# Substitutions in a minibinder against an Lrp/AsnC family regulator

The target is an Lrp/AsnC family transcriptional regulator from Actinomycetes.

Target sequence: MEIDDLDRRIIDQLRVDGRRSFGEIGRSVGLSEASVRARYGRLQRRGVLQVVGMTDARLLGEVEVHLAIRVQRVPLAFVARELSRLAEVRYVASCVGPYDLITDVRCRDLAHLAELLTERVRRINGVEYAEALTVLEVVKDTYLWAGFRDVTPTAAERILPR

Starting binder sequence: GVEVTKEFKDRRAVARLIGPGHIKDVEAFADPIRDEGDRVVYRLQIPIRDRSGFRINIYHYIRVPKSELESLAEQIVDFILKYILGL

In silico complex, binder last:
């Protein structure tokens, strides 16, 4: 998939504020509203970009947990699929390290978390060991990351301000 | 009936459930990790295993008012009973 400089500028606008209108983005990056809408549609359909509302689990009285899992005797993809079917699991990645899979989990409360871990995750065939790390405090969330402008590009990929 | 051991020694709390058909021991290790002025945050480490070889280590926390620290063991046991053992 190819993403050009105008696509990158659109993404950069929406990383700052996902509610920016296509007209507002167009004025900023030098495109018509229709052109921004078309580019956004392609980025979204291809999975490059999603705009969603985010919440703070603790302010909602919810419990947020990172689950690290070691897998044995079954394909890693099988366990990843089983985890992905759990509505409480918001993110599943295979990784290189002491664990095979990492996840983000959000539950209504502690009873919900305990049931999820001890009844449903436990019953997934191939889970050898897991660690559940409850989030105590969110110190930084990446919604406001610096975008393309703050990365150091290669000489061929120098990003111009705007 | 149900027998609950309320022991907090060497940062270890134990709940033992003895009832019809089963004996179940769940323990937690508690360490203070943050002083919030009127409260202390304790990390709870709760190892769980079953007969199939499944193992999970649950890290969670409780915030305990300093005025209630004398009941820390009871609070940990109540947590184990309610959330881990389903009682």
């Amino acid at each position: 998939m190819e993403i050009d400089d105008l696509d990158r500028r659109i993404i950069d606008q929406l990383r700052v504020d996902g509610r920016r209108s296509f007209g507002e983005i167009g004025r900023s990056v030098g495109l018509s509203e229709a052109s921004v809408r078309a580019r956004y549609g392609r980025l979204q359909r291809r999975g490059v970009l999603q705009v969603v509302g985010m919440t703070d689990a603790r302010l909602l009285g919810e419990v947020e947990v990172h689950l690290a899992i070691r897998v044995q005797r079954v394909p890693l993809a099988f366990v990843a699929r089983e985890l992905s079917r759990l509505a409480e699991v918001r993110y599943v990645a295979s990784c290189v390290g002491p664990y095979d899979l990492i996840t983000d989990v959000r539950c209504r409360d502690l009873a919900h978390l305990a049931e999820l871990l001890t009844e449903r995750v436990r019953r997934i065939n191939g889970v050898e060991y897991a660690e559940a790390l409850t989030v105590l405090e969110v110190v930084k969330d990446t919604y406001l990351w610096a975008g393309f402008r703050d990365v150091t590009p290669t000489a061929a990929e120098r990003i111009l301000p705007r | 009936g149900v027998e609950v051991t309320k022991e907090f020694k060497d940062r270890r709390a134990v709940a033992r459930l003895i009832g019809p058909g089963h004996i179940k021991d769940v323990e937690a290790f508690a360490d203070p990790i943050r002083d919030e002025g009127d409260r202390v945050v304790y990390r709870l480490q709760i190892p769980i295993r079953d007969r199939s070889g499944f193992r999970i280590n649950i890290y969670h926390y409780i915030r305990v008012p300093k005025s209630e620290l004398e009941s820390l063991a009871e609070q940990i046991v109540d947590f184990i009973l309610k959330y881990i053992l389903g009682l």

Every structure and binding outcome here comes from computation, with nothing measured experimentally.

## Phenylalanine 54 to tyrosine

In the starting binder, our first baseline, Phe54 sits on the fifth strand against target Arg122 and Val127. Changing it to tyrosine is predicted to preserve affinity. The ring keeps both contacts and adds a hydrogen bond to the backbone of target Leu117, apparently for little net gain. The baseline keeps phenylalanine.

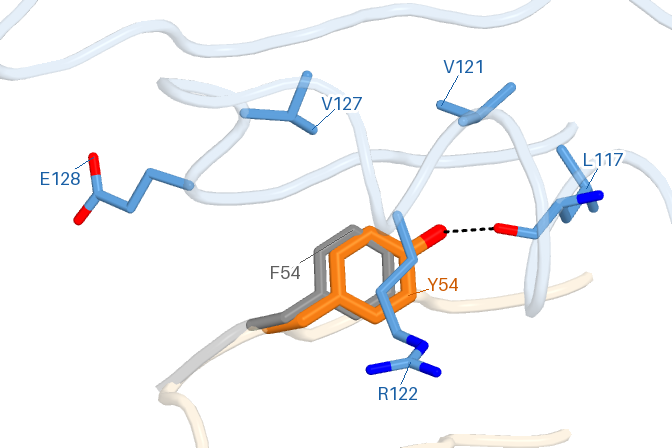
Phenylalanine 54 (gray) to tyrosine (orange), with target residues including Leu117, Arg122 and Val127 in blue. Each close-up shows one of several predicted models, with close polar atoms joined by dashes; a bond that most other predictions lack is treated as absent in the text.

## Isoleucine 56 to glutamine

On the same binder strand, Ile56 touches target Leu117 and Ala130. Carrying glutamine here, the design is expected to bind far more weakly than the baseline. It cannot be placed reliably on the target, possibly because a polar amide suits this nonpolar patch poorly.

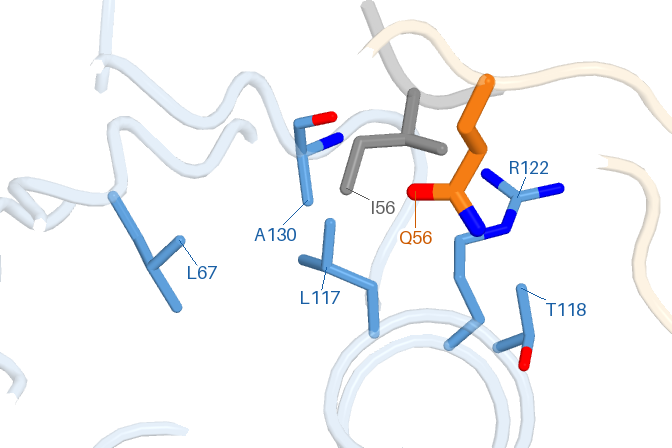
Isoleucine 56 to glutamine, with target Leu67, Leu117 and Ala130.

## Tyrosine 59 to isoleucine and histidine 60 to phenylalanine

Binder Tyr59 makes backbone hydrogen bonds with target Ala132 and Thr134 and rests on Leu133. Its neighbor His60 touches target Leu110 and hydrogen-bonds to Thr134. With isoleucine and phenylalanine in their places, predicted affinity goes down. No dependable bound structure emerges. Phenylalanine cannot hydrogen-bond as histidine does, but either substitution could be responsible.

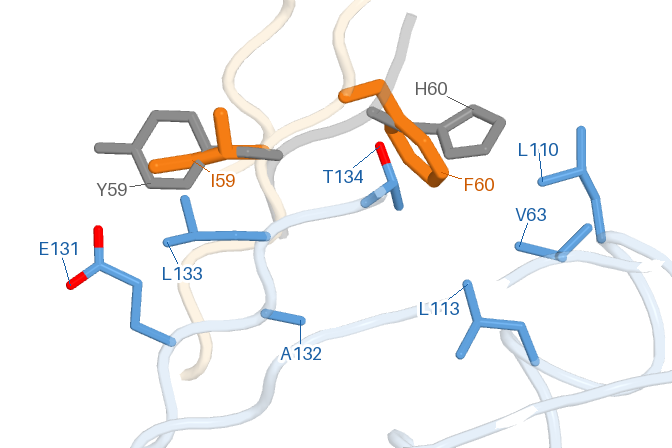
Tyrosine 59 to isoleucine and histidine 60 to phenylalanine, with target Leu110, Leu133 and Thr134.

## Phenylalanine 54 to valine

Valine replaces the binder ring that lies against target Arg122 and Val127. The substitution leaves modelled binding about the same. Valine touches target Tyr129 instead, and binder Arg55 gains hydrogen bonds to the target backbone, while binder Asp50 loses its salt bridge to target Arg122. These changes may offset each other, and the baseline stands.

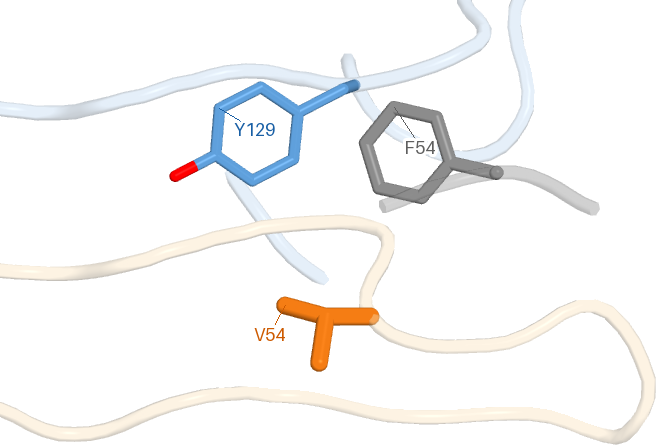
Phenylalanine 54 to valine beside target Tyr129, with the old binder laid onto the new pose.

## Phenylalanine 54 to leucine and histidine 60 to glutamine

Binder Phe54 contacts target Arg122 and Val127, while binder His60 contacts target Leu110 and Thr134. Substituting leucine and glutamine, respectively, is predicted to enhance affinity over the baseline. The leucine meets target Tyr129, and the glutamine keeps histidine's contacts. Binder Arg55 gains hydrogen bonds to the backbone of target Arg122 and Val127, which may help, though neither substitution can be credited alone. Both enter the baseline.

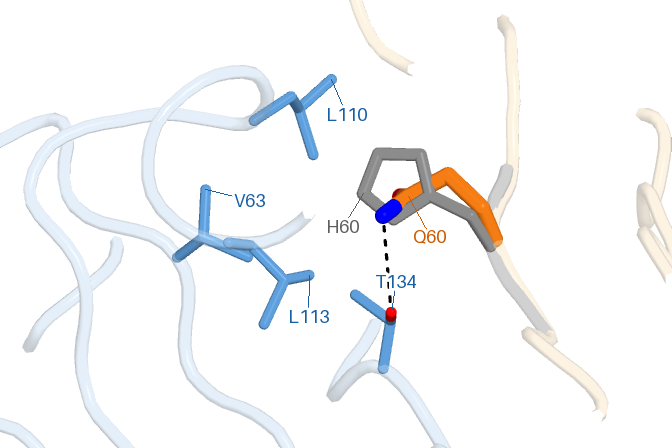
Histidine 60 to glutamine, with target Val63, Leu110 and Thr134.

## Arginine 55 to glutamate

Binder Arg55 now hydrogen-bonds to the target backbone at Arg122, Val127, Glu128 and Ala130, despite lying near Arg122's positive charge. With glutamate here, the design is expected to be a weaker binder. Glutamate touches target Tyr129 and keeps only the Ala130 bond. Losing the others probably outweighs any relief from repulsion, and arginine stays.

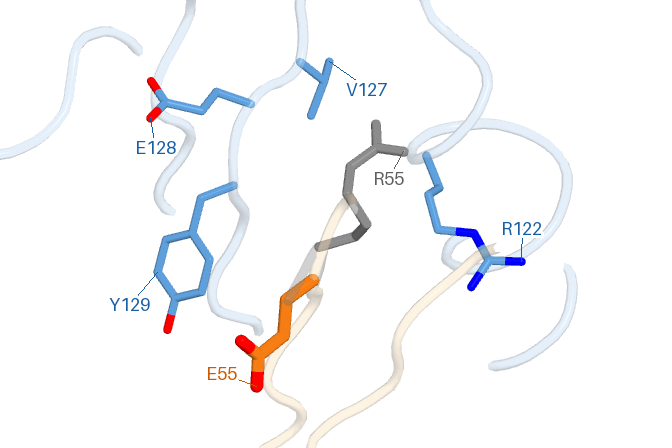
Arginine 55 to glutamate, with target Arg122, Val127, Glu128 and Tyr129.

## Arginine 34 to valine and tyrosine 59 to threonine

Arg34, on the binder's third strand, forms a salt bridge with target Glu137, and binder Tyr59 lies along target Ala132 to Thr134. With valine and threonine replacing them, computed affinity falls sharply. The binding pose becomes uncertain. Removing the charge, the aromatic ring or both could explain the drop.

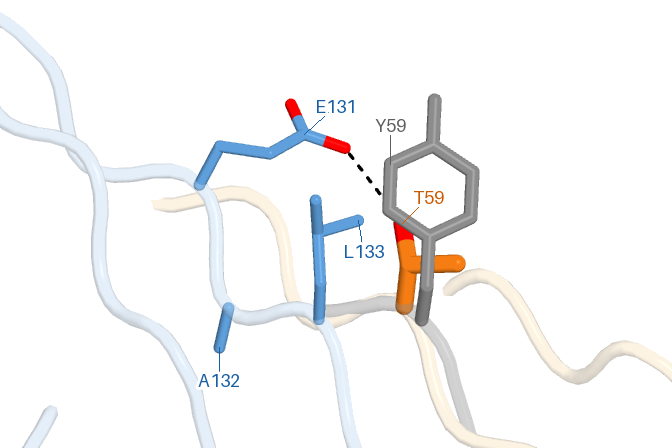
Tyrosine 59 to threonine, with target Glu131, Ala132 and Leu133.

## Isoleucine 56 to phenylalanine and tyrosine 59 to methionine

In the baseline, binder Ile56 touches target Leu117 and Arg122, and binder Tyr59 rests on target Leu133. Introducing phenylalanine and methionine makes predicted binding weaker. The pose shifts, with phenylalanine also reaching target Val121 and Ala130 while methionine retains only a hydrogen bond to Thr134. Binder Arg34 loses its salt bridge too. The added packing seems not to repay the disrupted strand pairing.

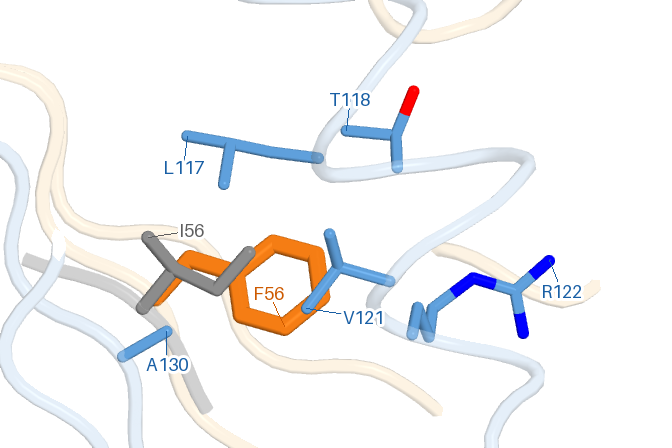
Isoleucine 56 to phenylalanine, with target Leu117, Val121, Arg122 and Ala130.

## Isoleucine 56 to valine

Valine trims one carbon from binder Ile56, which lies against target Leu117 and Arg122. Compared with the baseline, this is predicted to reduce affinity. Valine still touches Arg122 but no longer reaches Leu117, suggesting that length matters here as well as hydrophobicity.

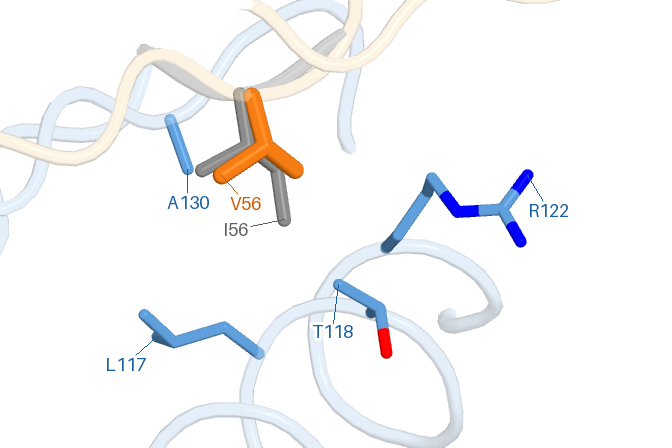
Isoleucine 56 to valine, with target Leu117, Thr118 and Arg122.

## Isoleucine 56 to tryptophan

Tryptophan puts a bulky double ring where binder Ile56 meets target Leu117 and Arg122. Carrying it, the design is expected to be a much weaker binder. Its placement on the target is unresolved, plausibly because the ring is too large to fit while the strands stay paired.

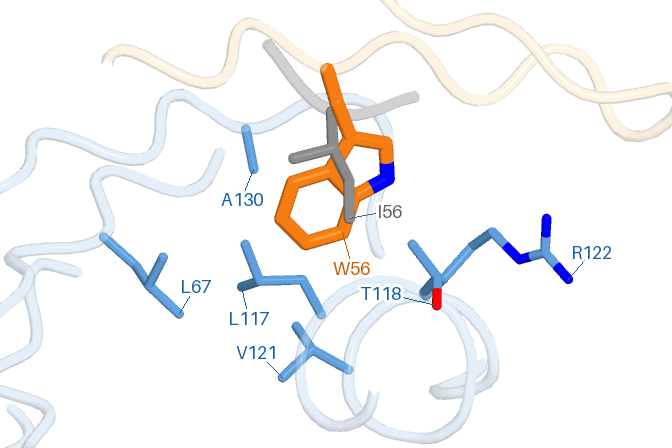
Isoleucine 56 to tryptophan, with target Leu67, Leu117, Val121 and Arg122.

## Isoleucine 56 to serine

Serine offers a small hydroxyl group in place of binder Ile56's contact with target Leu117 and Arg122. Under this substitution, predicted affinity goes down. There is no trustworthy pose to inspect, but serine is probably too short and polar for the site. The baseline keeps isoleucine.

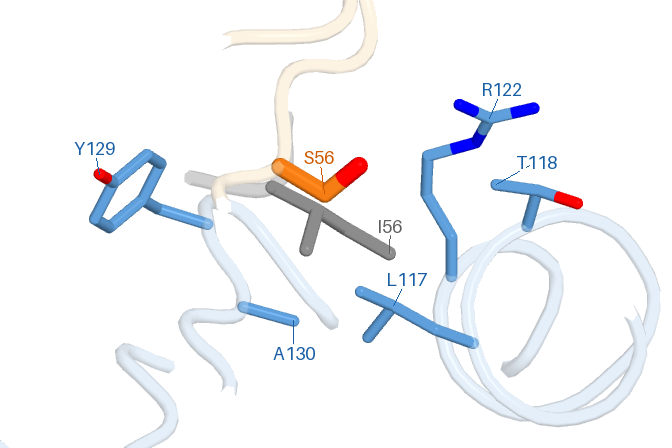
Isoleucine 56 to serine, with target Leu117, Arg122 and Ala130.

## Tyrosine 61 to proline

Further along the fifth strand, binder Tyr61 leans on target Thr134 and Leu136. Proline here makes modelled binding stronger. It keeps both contacts, while binder Ile23 now meets target Thr118, and binder Asp50 and Leu54 replace Arg55 against target Arg122. Proline restricts the backbone and may favor this seating. It joins the baseline.

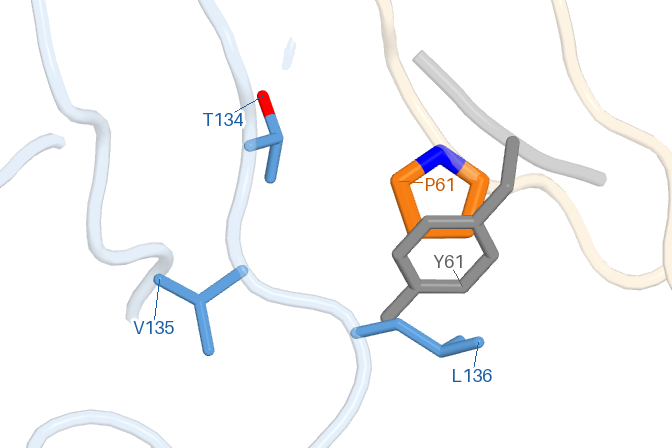
Tyrosine 61 to proline, with target Thr134, Val135 and Leu136.

## Proline 61 to tyrosine and isoleucine 62 to valine

Binder Pro61 touches target Thr134 and Leu136, whereas binder Ile62 has no consistent target contact. Changing them to tyrosine and valine is predicted to reduce affinity greatly. No reliable complex results. The previous design suggests that losing proline contributes, and valine may also disturb the binder's own packing.

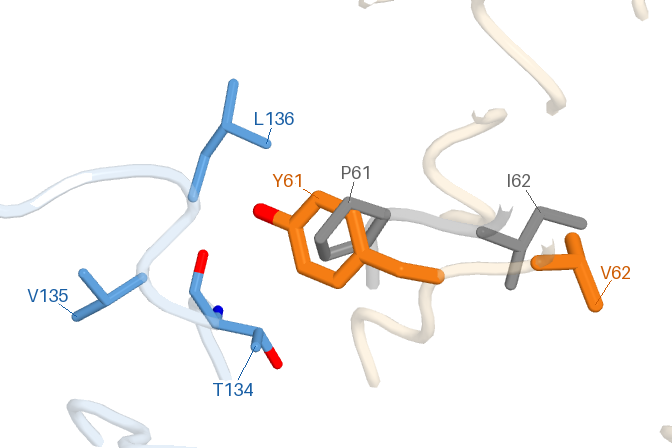
Proline 61 to tyrosine and isoleucine 62 to valine, laid onto the baseline pose beside target Thr134, Val135 and Leu136.

## Arginine 55 to valine and proline 61 to histidine

Binder Arg55 now pairs with the backbone of target Glu128 and Ala130, touches Tyr129 and lies near Arg70. Binder Pro61 meets target Thr134 and Leu136. Carrying valine and histidine instead, the design is expected to bind more weakly. Valine preserves the pairing and packing, but histidine loses contact with Thr134, as does the backbone pairing of binder Tyr59. That end may loosen, although the substitutions are not tested separately.

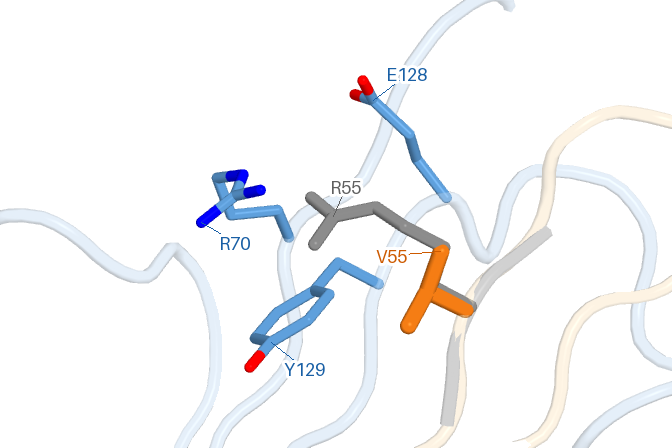
Arginine 55 to valine, with target Arg70, Glu128 and Tyr129.

## Tyrosine 59 to leucine

Binder Tyr59 lies across target Glu131 and Leu133, with its backbone paired to Ala132 and Thr134. With leucine here, computed affinity drops steeply. The backbone bonds and Leu133 contact survive, and only the Glu131 contact disappears. A broad ring may cover this strand better, but the contacts hardly explain so large a loss.

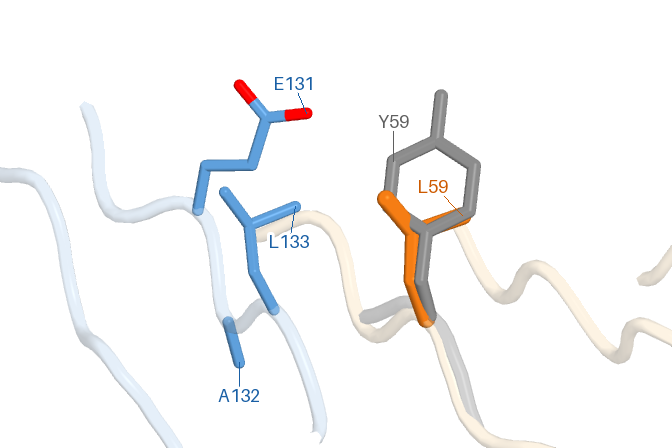
Tyrosine 59 to leucine, with target Glu131, Ala132 and Leu133.

## Glutamine 60 to histidine

Binder Gln60 touches target Leu110 and hydrogen-bonds to Thr134. Restoring histidine makes predicted binding stronger. It keeps those contacts and also reaches target Val63, although binder Asn57 loses a hydrogen bond to target Glu131. The ring probably fills this partly nonpolar site better while still satisfying Thr134. Histidine is carried forward.

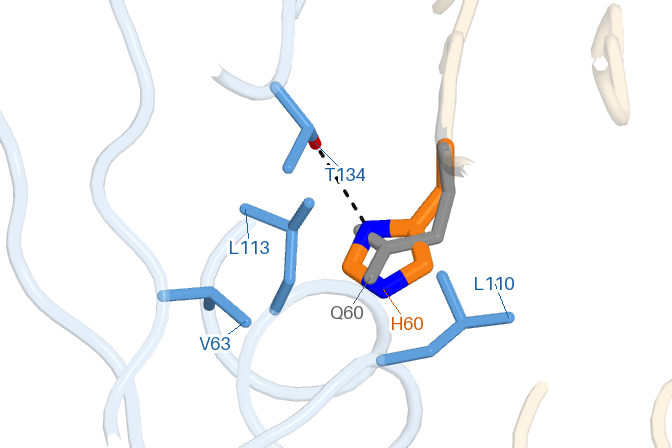
Glutamine 60 to histidine, with target Val63, Leu110 and Thr134.

## Glycine 86 to lysine

Gly86, in a loop at the binder's end, makes no lasting contact with the target. Replacing it with lysine is predicted to preserve affinity. Lysine touches target Glu119, but this peripheral contact seems to add little despite the opposite charges. Glycine stays.

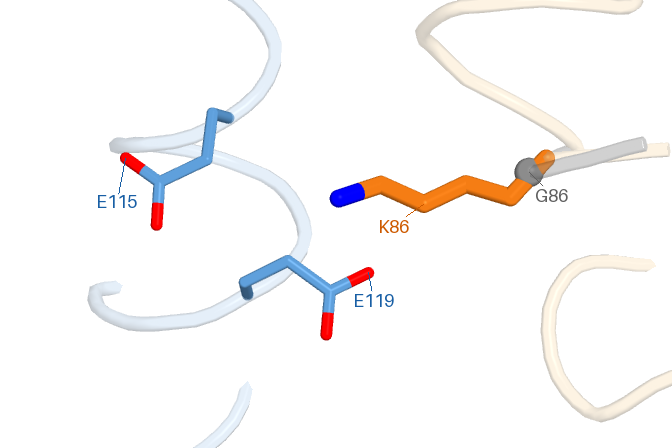
Glycine 86 to lysine, with target Glu115 and Glu119.

## Arginine 55 to valine and isoleucine 58 to lysine

Binder Arg55 runs alongside target Glu128 to Ala130, and binder Ile58 rests on target Leu117. Carrying valine and lysine in their places, the design is expected to bind far more weakly. No convincing bound arrangement appears. Burying a charge against leucine is a plausible cause, but valine's share is unknown.

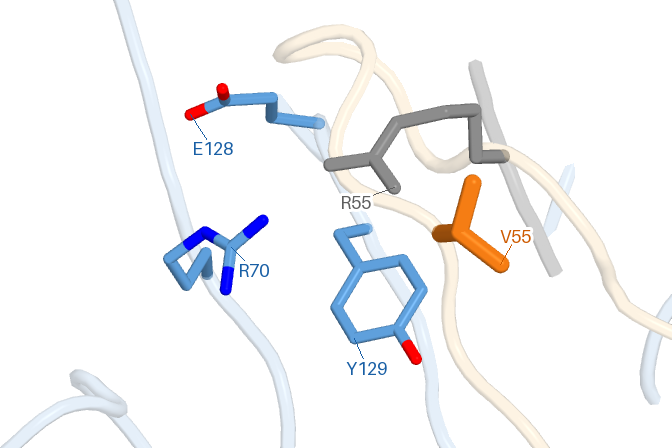
Arginine 55 to valine, laid onto the baseline pose beside target Arg70, Glu128 and Tyr129.

## The final design and what the target wants

The best design differs from the start by phenylalanine 54 to leucine and tyrosine 61 to proline, with position 60 back at histidine. It is predicted to bind far better than the start, through a confidently modelled interface.

Final binder sequence: GVEVTKEFKDRRAVARLIGPGHIKDVEAFADPIRDEGDRVVYRLQIPIRDRSGLRINIYHPIRVPKSELESLAEQIVDFILKYILGL

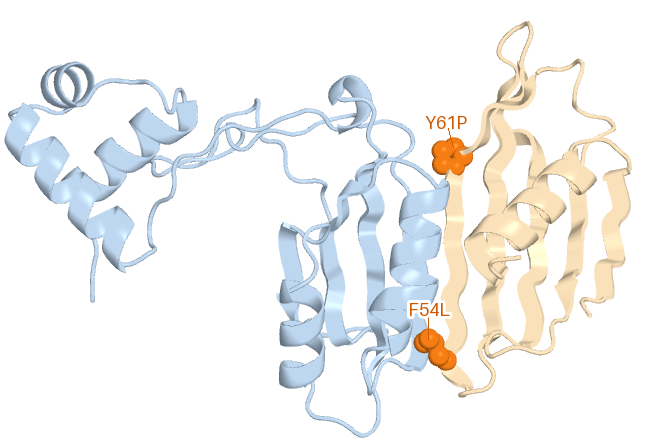
The final complex, with the target pale blue, the binder pale orange and the side chains that differ from the start as orange spheres.

The predictions favor a binder strand whose positions 55, 57 and 59 pair backbone to backbone with target Glu128 to Thr134. Beside it, nonpolar side chains cover the target helix: binder Ile56 and Ile58 meet target Leu117, while binder Phe79, Tyr83 and Ile84 together cover target Leu110, Ala111 and Ala114.

Binder position 56 does best with a medium-sized hydrophobic residue, isoleucine. The models also prefer tyrosine's ring at 59, histidine's combined packing and hydrogen bonding at 60, and proline at 61. Position 54 tolerates both aromatic and aliphatic side chains, and arginine fares better than glutamate at 55 despite nearby positive charges on the target.

The predictions argue against shorter, polar or very bulky residues at 56 and against giving up the ring at 59. Less certainly, since the evidence comes from paired substitutions, they also discourage a charge at 58 and the removal of binder Arg34.